Let me begin with the starting design and how it sits. It is a 79-residue minibinder, a small bundle of helices, and its target is a ubiquitin-like domain-containing protein from Lamiales. Everything I describe here, the structures and the verdicts alike, comes from computation; nobody has measured an affinity, so whether any of these designs really binds is unknown.

Here is the target sequence: MKLVAELLTGSLFYVEVKEDDTVGDLKREIGDQENLPTDRLIFILDDFYNNRTLMDNNETPLKDYGVRDSSHIYIFFEPADDIDSPTSCPKDSASNEPSSPNAAVT

And here is the starting binder: NNERNERIRDIIEIIIDYIVKNEENAEEYKELARKIVEENPGKTLRELLREVLSEILKATKDPKLRKRLEELLAYLESN

This is the structural model for those sequences.
């Protein structure tokens, strides 16, 4: 299915995903296509009935949020808030990285 | 028209709520955002968000929130 994505700047682009893809899969696809930081992308679904939904659960399938072919997605970035919580912040997995982030293989 | 204004308002409210969710003054910032959107009909999402972020930046002394707002403002300015 093909989605319409809109950046906060007003830029529009298409992104193609599988029907069973998750929010996390969409983040990876957009990050790769637009060269954006995947882990900082936040999506807002704008559905046809004037409902806007924050899609903040990466494990949830897109269809469970109501995403369909030609759905409109607004994209913004999670601002860095690591000043008080450096990379050793325990809750965001940064301190629990056992090895290089590239160890997962590309 | 009216649907476009409601769409932009809803999106800005979601973004601001997400950004300030851990702040003590979160409700104050969200109310400021609503007022700015309501007072500036016909502006784009980009223009309104810039104004909202700028006004919150002026209102806060929290260096963490200031950094987050500055980063988003820089993104909006670069594009």

Two of the binder's helices do most of the touching. Helix 1 lies across the target's strands. Its R7 rests on the target's D46, R52 and Y74, D10 forms a salt bridge with R52, I11 meets Y74, I14 covers I44, R52 and L54, I15 sits on L8, I44 and F76, and Y18 spans I42, L54, F76 and E78, with an H-bond to E78. Helix 4 works along the loops: R68, E71 and L72 lie against P79, and Y75 covers T9 and F77. Between them, helix 3 adds L45 on Y74, R46 on T9 and L49 on L8. This design is our first baseline.

The first mutant carries four edits: I15Q, Y18A, L72F and L76V. In the baseline, I15 and Y18 make the broad greasy contacts I just described, L72 touches P79, and L76 touches L8. Have a guess before I go on. This mutant is expected to reduce affinity by a wide margin, and the baseline stays. The model can't place it with any confidence, so there are no new contacts to read. A likely reason is that a polar glutamine and a tiny alanine give up much of helix 1's greasy surface, but four edits moved together and none can be blamed alone.

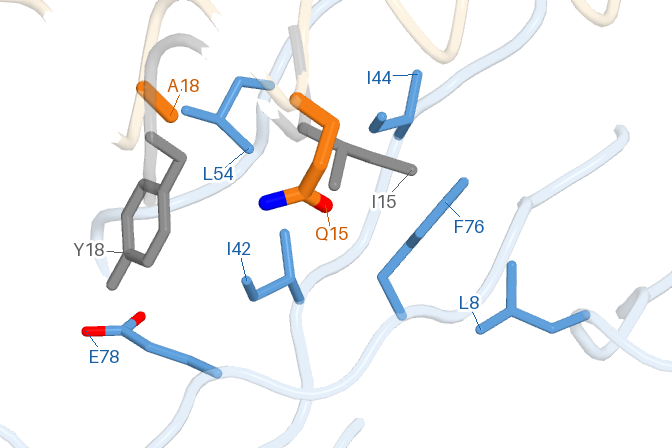
I15Q and Y18A, with the target's L8, I42, I44, L54, F76 and E78; the old side chain is gray, the new one orange and the target's residues blue. Here and below, any dashes link polar atoms that lie close in one sampled model; the description keeps to bonds found in a majority of the models.

Next, a mutant with E3D and R7E. E3 has no steady contact with the target, while R7 lies on D46, R52 and Y74. So one edit is a quiet change at the edge, and the other flips a charge inside the interface. In silico it draws level with the baseline, which we keep. E7 now has a like charge near D46, yet it still rests on R52 and Y74 and H-bonds to Y74. Elsewhere, the binder's R4 picks up a salt bridge with the target's E6. My inference is that the repulsion from D46 is offset by these polar contacts.

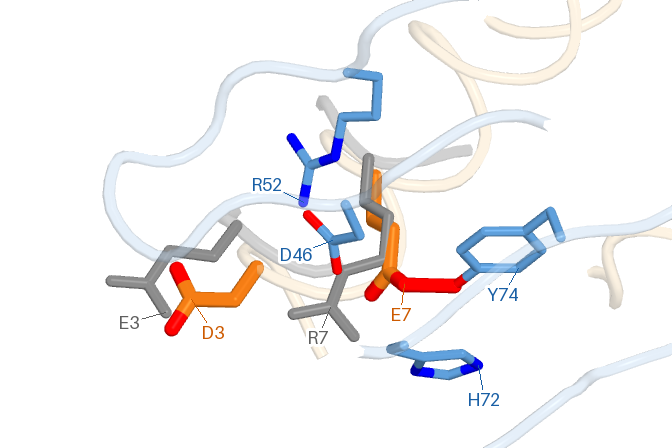
R7E and E3D, with the target's D46, R52, H72 and Y74.

Now R7E by itself, on the same baseline, with the same arginine contacts at stake. Again the prediction is a tie, and the baseline holds. E7 touches D46, R52 and Y74 and H-bonds to Y74, and R4 again reaches the target's E6 and Y74. With E3D absent and the result unchanged, the charge flip seems to be tolerated in its own right, presumably because R52 offers an opposite charge close to D46.

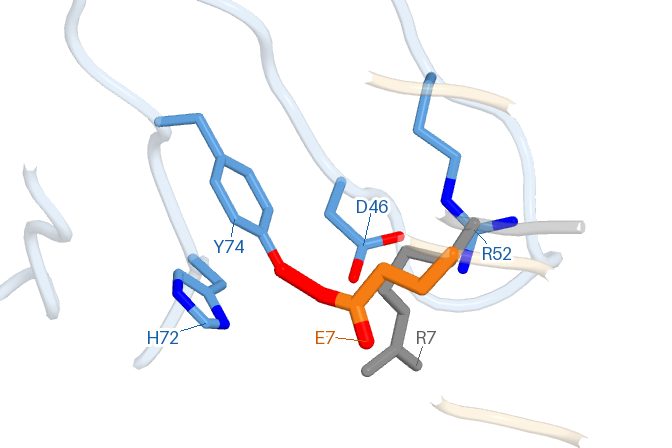
R7E alone, with the target's D46, R52, H72 and Y74.

Position 7 comes up again, this time as R7T, together with I11V. R7 has the contacts we know, and I11 lies on Y74. Both edits shorten a side chain. This mutant outperforms the baseline in silico, so it becomes the new baseline. T7 H-bonds to R52 and still touches Y74, and V11 reaches both I44 and Y74. R4 makes its salt bridge to the target's E6, but it did that in the tied mutants too, so that contact alone can't explain the gain. Perhaps smaller side chains fit better here; the two edits can't be separated.

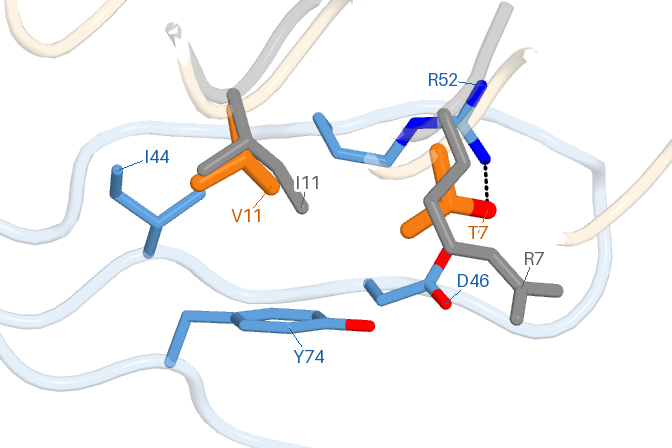
R7T and I11V, with the target's I44, D46, R52 and Y74.

From that baseline, V11W. The valine sits on I44 and Y74, and the edit puts the largest natural side chain in its place. Would more surface help? The mutant is expected to reduce affinity severely, and it is dropped. W11 touches R52 and Y74 but no longer I44, T7 loses its contact with Y74, and R4 loses its H-bond there. With only one edit in play, the simplest inference is size: tryptophan is too bulky for this spot and disturbs its neighbors.

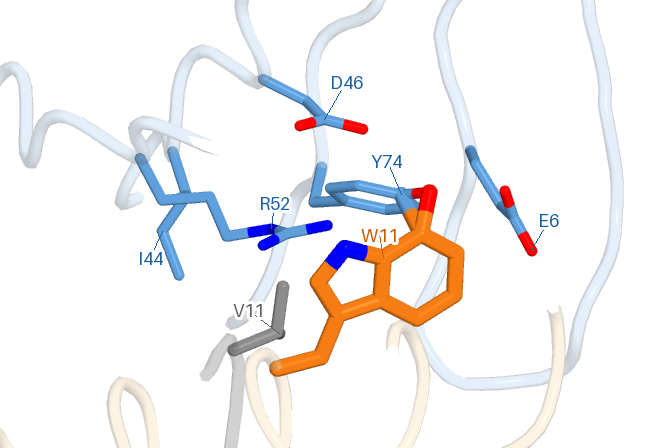
V11W, with the target's E6, I44, D46, R52 and Y74.

Further along helix 1 we have Y18F. The tyrosine lies on L54, F76 and E78, and its hydroxyl gives it an H-bond to E78. Phenylalanine keeps the ring and loses the hydroxyl. Predicted affinity barely moves, and the baseline stays. F18 covers I42, L54, F76 and E78, so the greasy contact is all there without the H-bond. That suggests the aromatic ring does most of the work at this position.

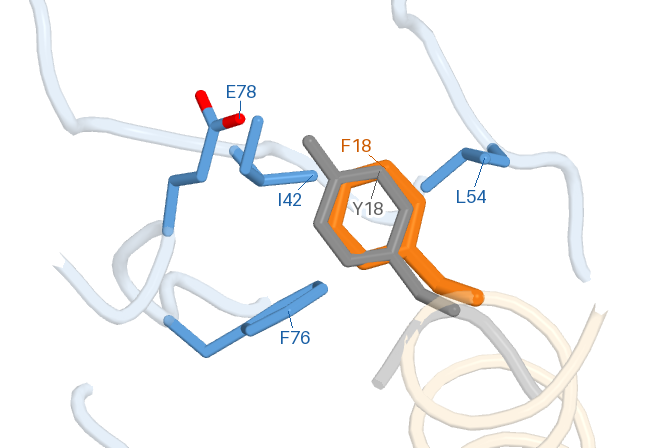
Y18F, with the target's I42, L54, F76 and E78.

The next mutant pairs R4K with L72M. R4 holds a salt bridge with the target's E6 and an H-bond to Y74, and L72 lies against P79. The result is another tie, with no change of baseline. K4 has no steady contact, although it keeps the positive charge, while M72 still covers P79. The polar contacts of R4 therefore look dispensable in the model, with the caution that two edits are mixed here.

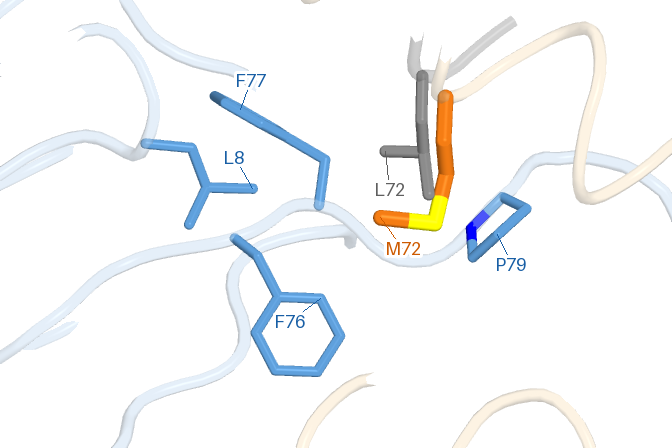
L72M, with the target's L8, F76, F77 and P79.

Now four at once: I15R, Y18F, K64R and Y75W. I15 sits on L8, I44 and F76, Y18 is as before, K64 only grazes D82 and I83, and Y75 covers T9 and F77. We have already seen Y18F alone. This mutant underperforms in silico by a wide margin, and the baseline is retained. No reliable placement comes out of the model. Since Y18F was neutral by itself, suspicion falls on the other three, and a charged arginine facing greasy I44 and F76 is a plausible culprit, though not a proven one.

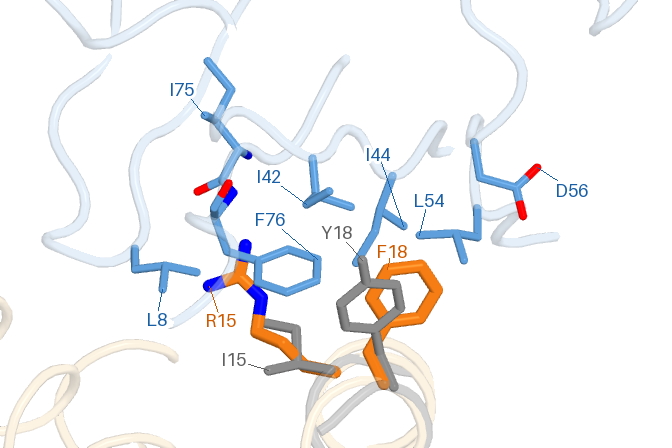
I15R and Y18F, laid onto the earlier design's pose, with the target's L8, I42, I44, L54, D56, I75 and F76.

P63Y is a different sort of edit. P63 is at helix 4 and has no steady contact with the target; the change swaps a proline for a large aromatic. In silico, the mutant and the baseline are about equal, so nothing is carried forward. Y63 finds no steady partner either. E71 does gain a contact with P79, but that comes with no visible benefit. A residue that doesn't reach the target has little to offer directly.

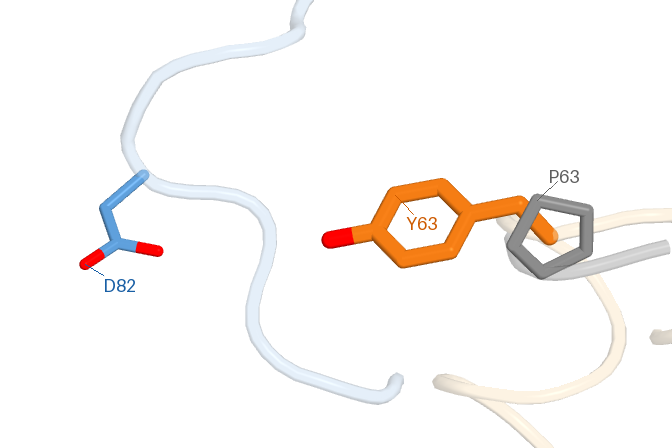
P63Y, with the target's D82.

Staying on helix 4, we come to E71Q. In the baseline, E71 forms a salt bridge with R40, H-bonds to the backbone of A80 and rests on A80. Glutamine has nearly the same shape but no charge, so a salt bridge is at stake. Place your bets. The mutant is expected to enhance affinity, and it becomes the baseline. Q71 still H-bonds to R40 and to the backbone of A80, and it now touches P79 as well as A80. My reading is that a neutral, polar side chain can serve this mixed patch without needing the charge.

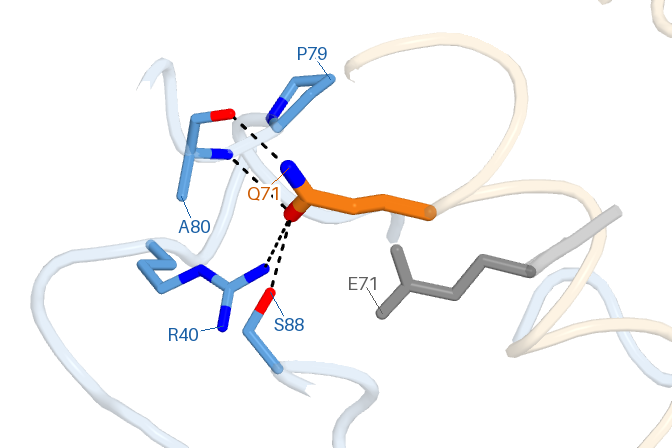
E71Q, with the target's R40, P79, A80 and S88.

The following mutant combines R4P, I15A, R46Q and R68Q. R4 bridges to the target's E6 and H-bonds to Y74, I15 sits on I44 and F76, R46 touches T9, and R68 forms salt bridges with E78 and D81 while lying on P79. Together these edits are expected to reduce affinity greatly, and the baseline survives. P4 has no steady contact, A15 keeps only F76, Q46 still touches T9, and Q68 keeps P79 but loses both acidic partners. Lost charge pairs and lost greasy surface both fit the result, and this mutant can't tell us which matters more.

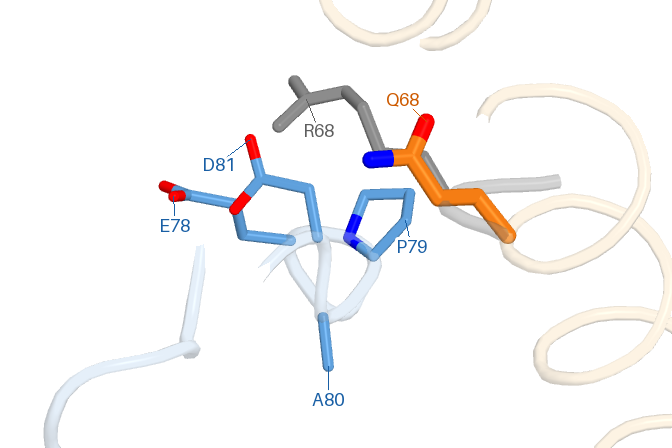
R68Q, with the target's E78, P79, A80 and D81.

On helix 3 there is L49I. L49 lies on the target's L8, and isoleucine has the same atoms in a different branching. It looks like a small change, yet the mutant outperforms the baseline in silico and takes its place. The contacts don't really explain this. I49 has no steady contact at all, I15 picks up L8 instead, and the binder's E6 loses its H-bond to N50. I would accept the prediction and leave the cause open.

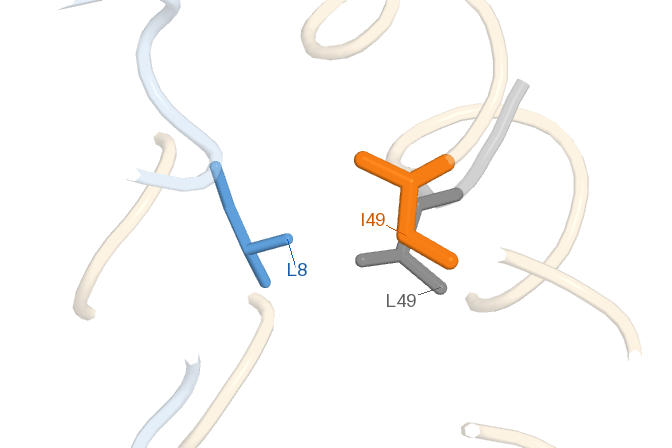
L49I, with the target's L8.

Y75E takes us to the end of helix 4. By now Y75 covers T9, F77, P90 and D92 and H-bonds to D92. The edit trades an aromatic ring for an acid, with R40 close by as a possible partner. The mutant is expected to reduce affinity, and the baseline stands. E75 does find R40 and forms a salt bridge, but it keeps only F77 from the old set, and N79 loses its H-bonds to the backbone of P90 and D92. One salt bridge, it seems, doesn't make up for the lost aromatic surface.

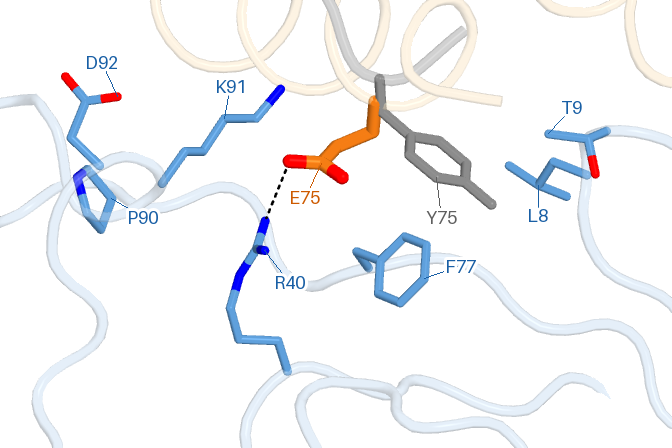
Y75E, with the target's L8, T9, R40, F77, P90, K91 and D92.

The same Y75E now comes with L48V. L48 has no steady contact with the target, and Y75 has the contacts I just listed. This pair underperforms in silico as well, and we keep the baseline. V48 touches nothing steadily. E75 again pairs with R40 and holds F77, the N79 H-bonds vanish again, and T7 gains an H-bond to R52. The pattern matches Y75E alone, so the loss of the tyrosine remains the likely reason.

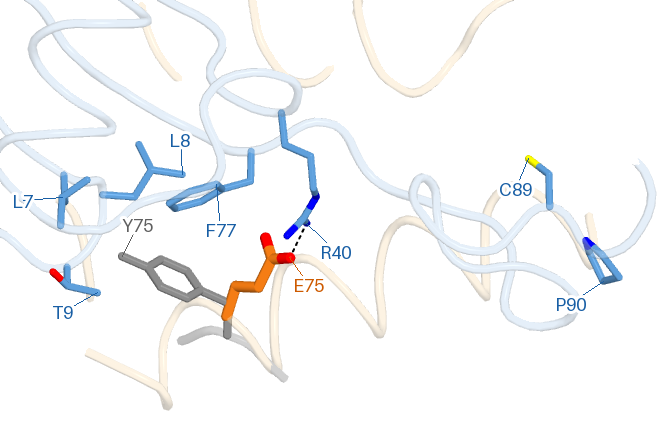
Y75E, made together with L48V, with the target's L7, L8, T9, R40, F77, C89 and P90.

L72M returns without a companion. L72 lies on P79, and methionine is a greasy side chain of similar size, only more flexible. No real difference is predicted, and the baseline remains. M72 still covers P79, the binder's E6 regains its H-bond to N50, and Y18 loses I42. Either greasy side chain appears to suit the proline.

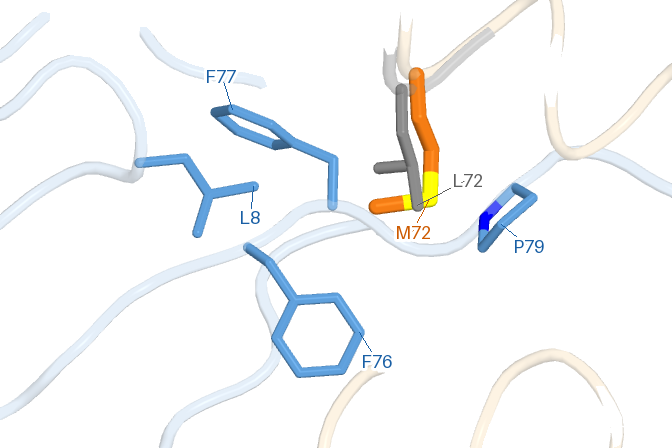
L72M, with the target's L8, F76, F77 and P79.

Another set of four: N1S, I19L, V20T and K67R. N1 and V20 have no steady contact, I19 just grazes P79, and K67 H-bonds to the backbone of I83. This mutant outperforms the baseline in silico and replaces it. L19 now lies firmly on P79, R67 moves its contact to D82, and R68 gains a salt bridge with E78, while I15 lets go of L8. Added greasy contact with P79 and positive charge near acidic residues both fit the gain, but the credit belongs to the set.

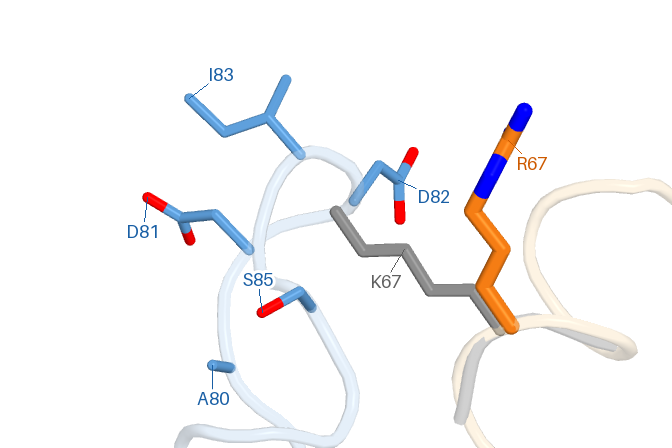
K67R, with the target's A80, D81, D82, I83 and S85.

On this new baseline, Y75E appears once more. Y75 still covers T9, F77, P90 and D92, with its H-bond to D92. Does the improved background rescue the edit? It doesn't: affinity is expected to fall sharply, and the edit is rejected. E75 makes the R40 salt bridge and keeps F77, I15 and I49 both gain L8, yet R68 loses E78, L72 loses P79 and N79 loses its backbone H-bonds. Again, the acid's new partner seems a poor exchange for the ring.

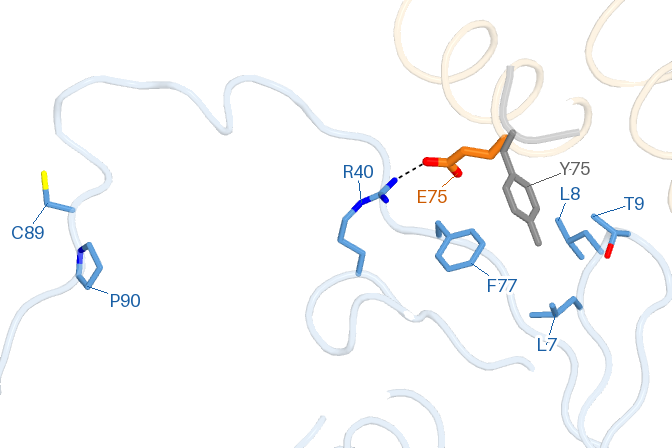
Y75E on the later background, with the target's L7, L8, T9, R40, F77, C89 and P90.

So the best design overall is the baseline that was just defended. It carries N1S, R7T, I11V, I19L, V20T, L49I, K67R and E71Q, its modelled interface is confident, and it is predicted to be far better than the start.

The final binder sequence: SNERNETIRDVIEIIIDYLTKNEENAEEYKELARKIVEENPGKTLRELIREVLSEILKATKDPKLRRRLEQLLAYLESN

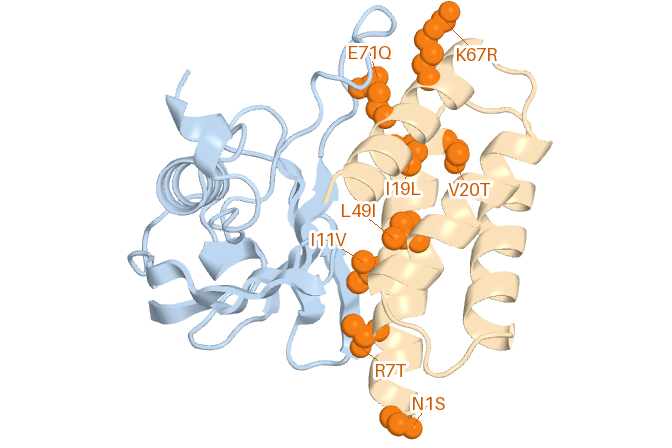
The whole final complex, with the target in pale blue, the binder in pale orange and the side chains that differ from the start as orange spheres.

What, then, does this target want from a binder? The predictions favor a greasy stripe on helix 1, facing I42, I44, L54 and F76. Position 15 looks best as isoleucine: glutamine, arginine and alanine all appeared in mutants that fell badly, though always in company. Position 18 wants an aromatic ring, and tyrosine and phenylalanine serve about equally. Position 11 wants something modest, such as valine, and tryptophan is clearly too much. I14 on the same stripe, and D10 with its salt bridge to R52, hold their contacts throughout the final model, but no edit tested them.

Position 7 is forgiving. Arginine and glutamate tie there, and threonine arrived with a gain it shares with I11V.

Along the loops, position 75 should stay tyrosine. Glutamate lost every time, even with a salt bridge to R40, and tryptophan is untested on its own. Position 71 favors neutral, polar glutamine over glutamate. Position 72 needs a greasy side chain for P79, and leucine or methionine will do. Leucine at 19 and arginine at 67 and 68 fit P79 and the acidic residues E78 and D82, but the evidence for each is tangled with other edits. Isoleucine at 49 is favored for reasons the contacts don't show.

What to avoid, then, is polar or charged side chains against the greasy strands, excess bulk at position 11, and giving up an aromatic ring for a single new salt bridge.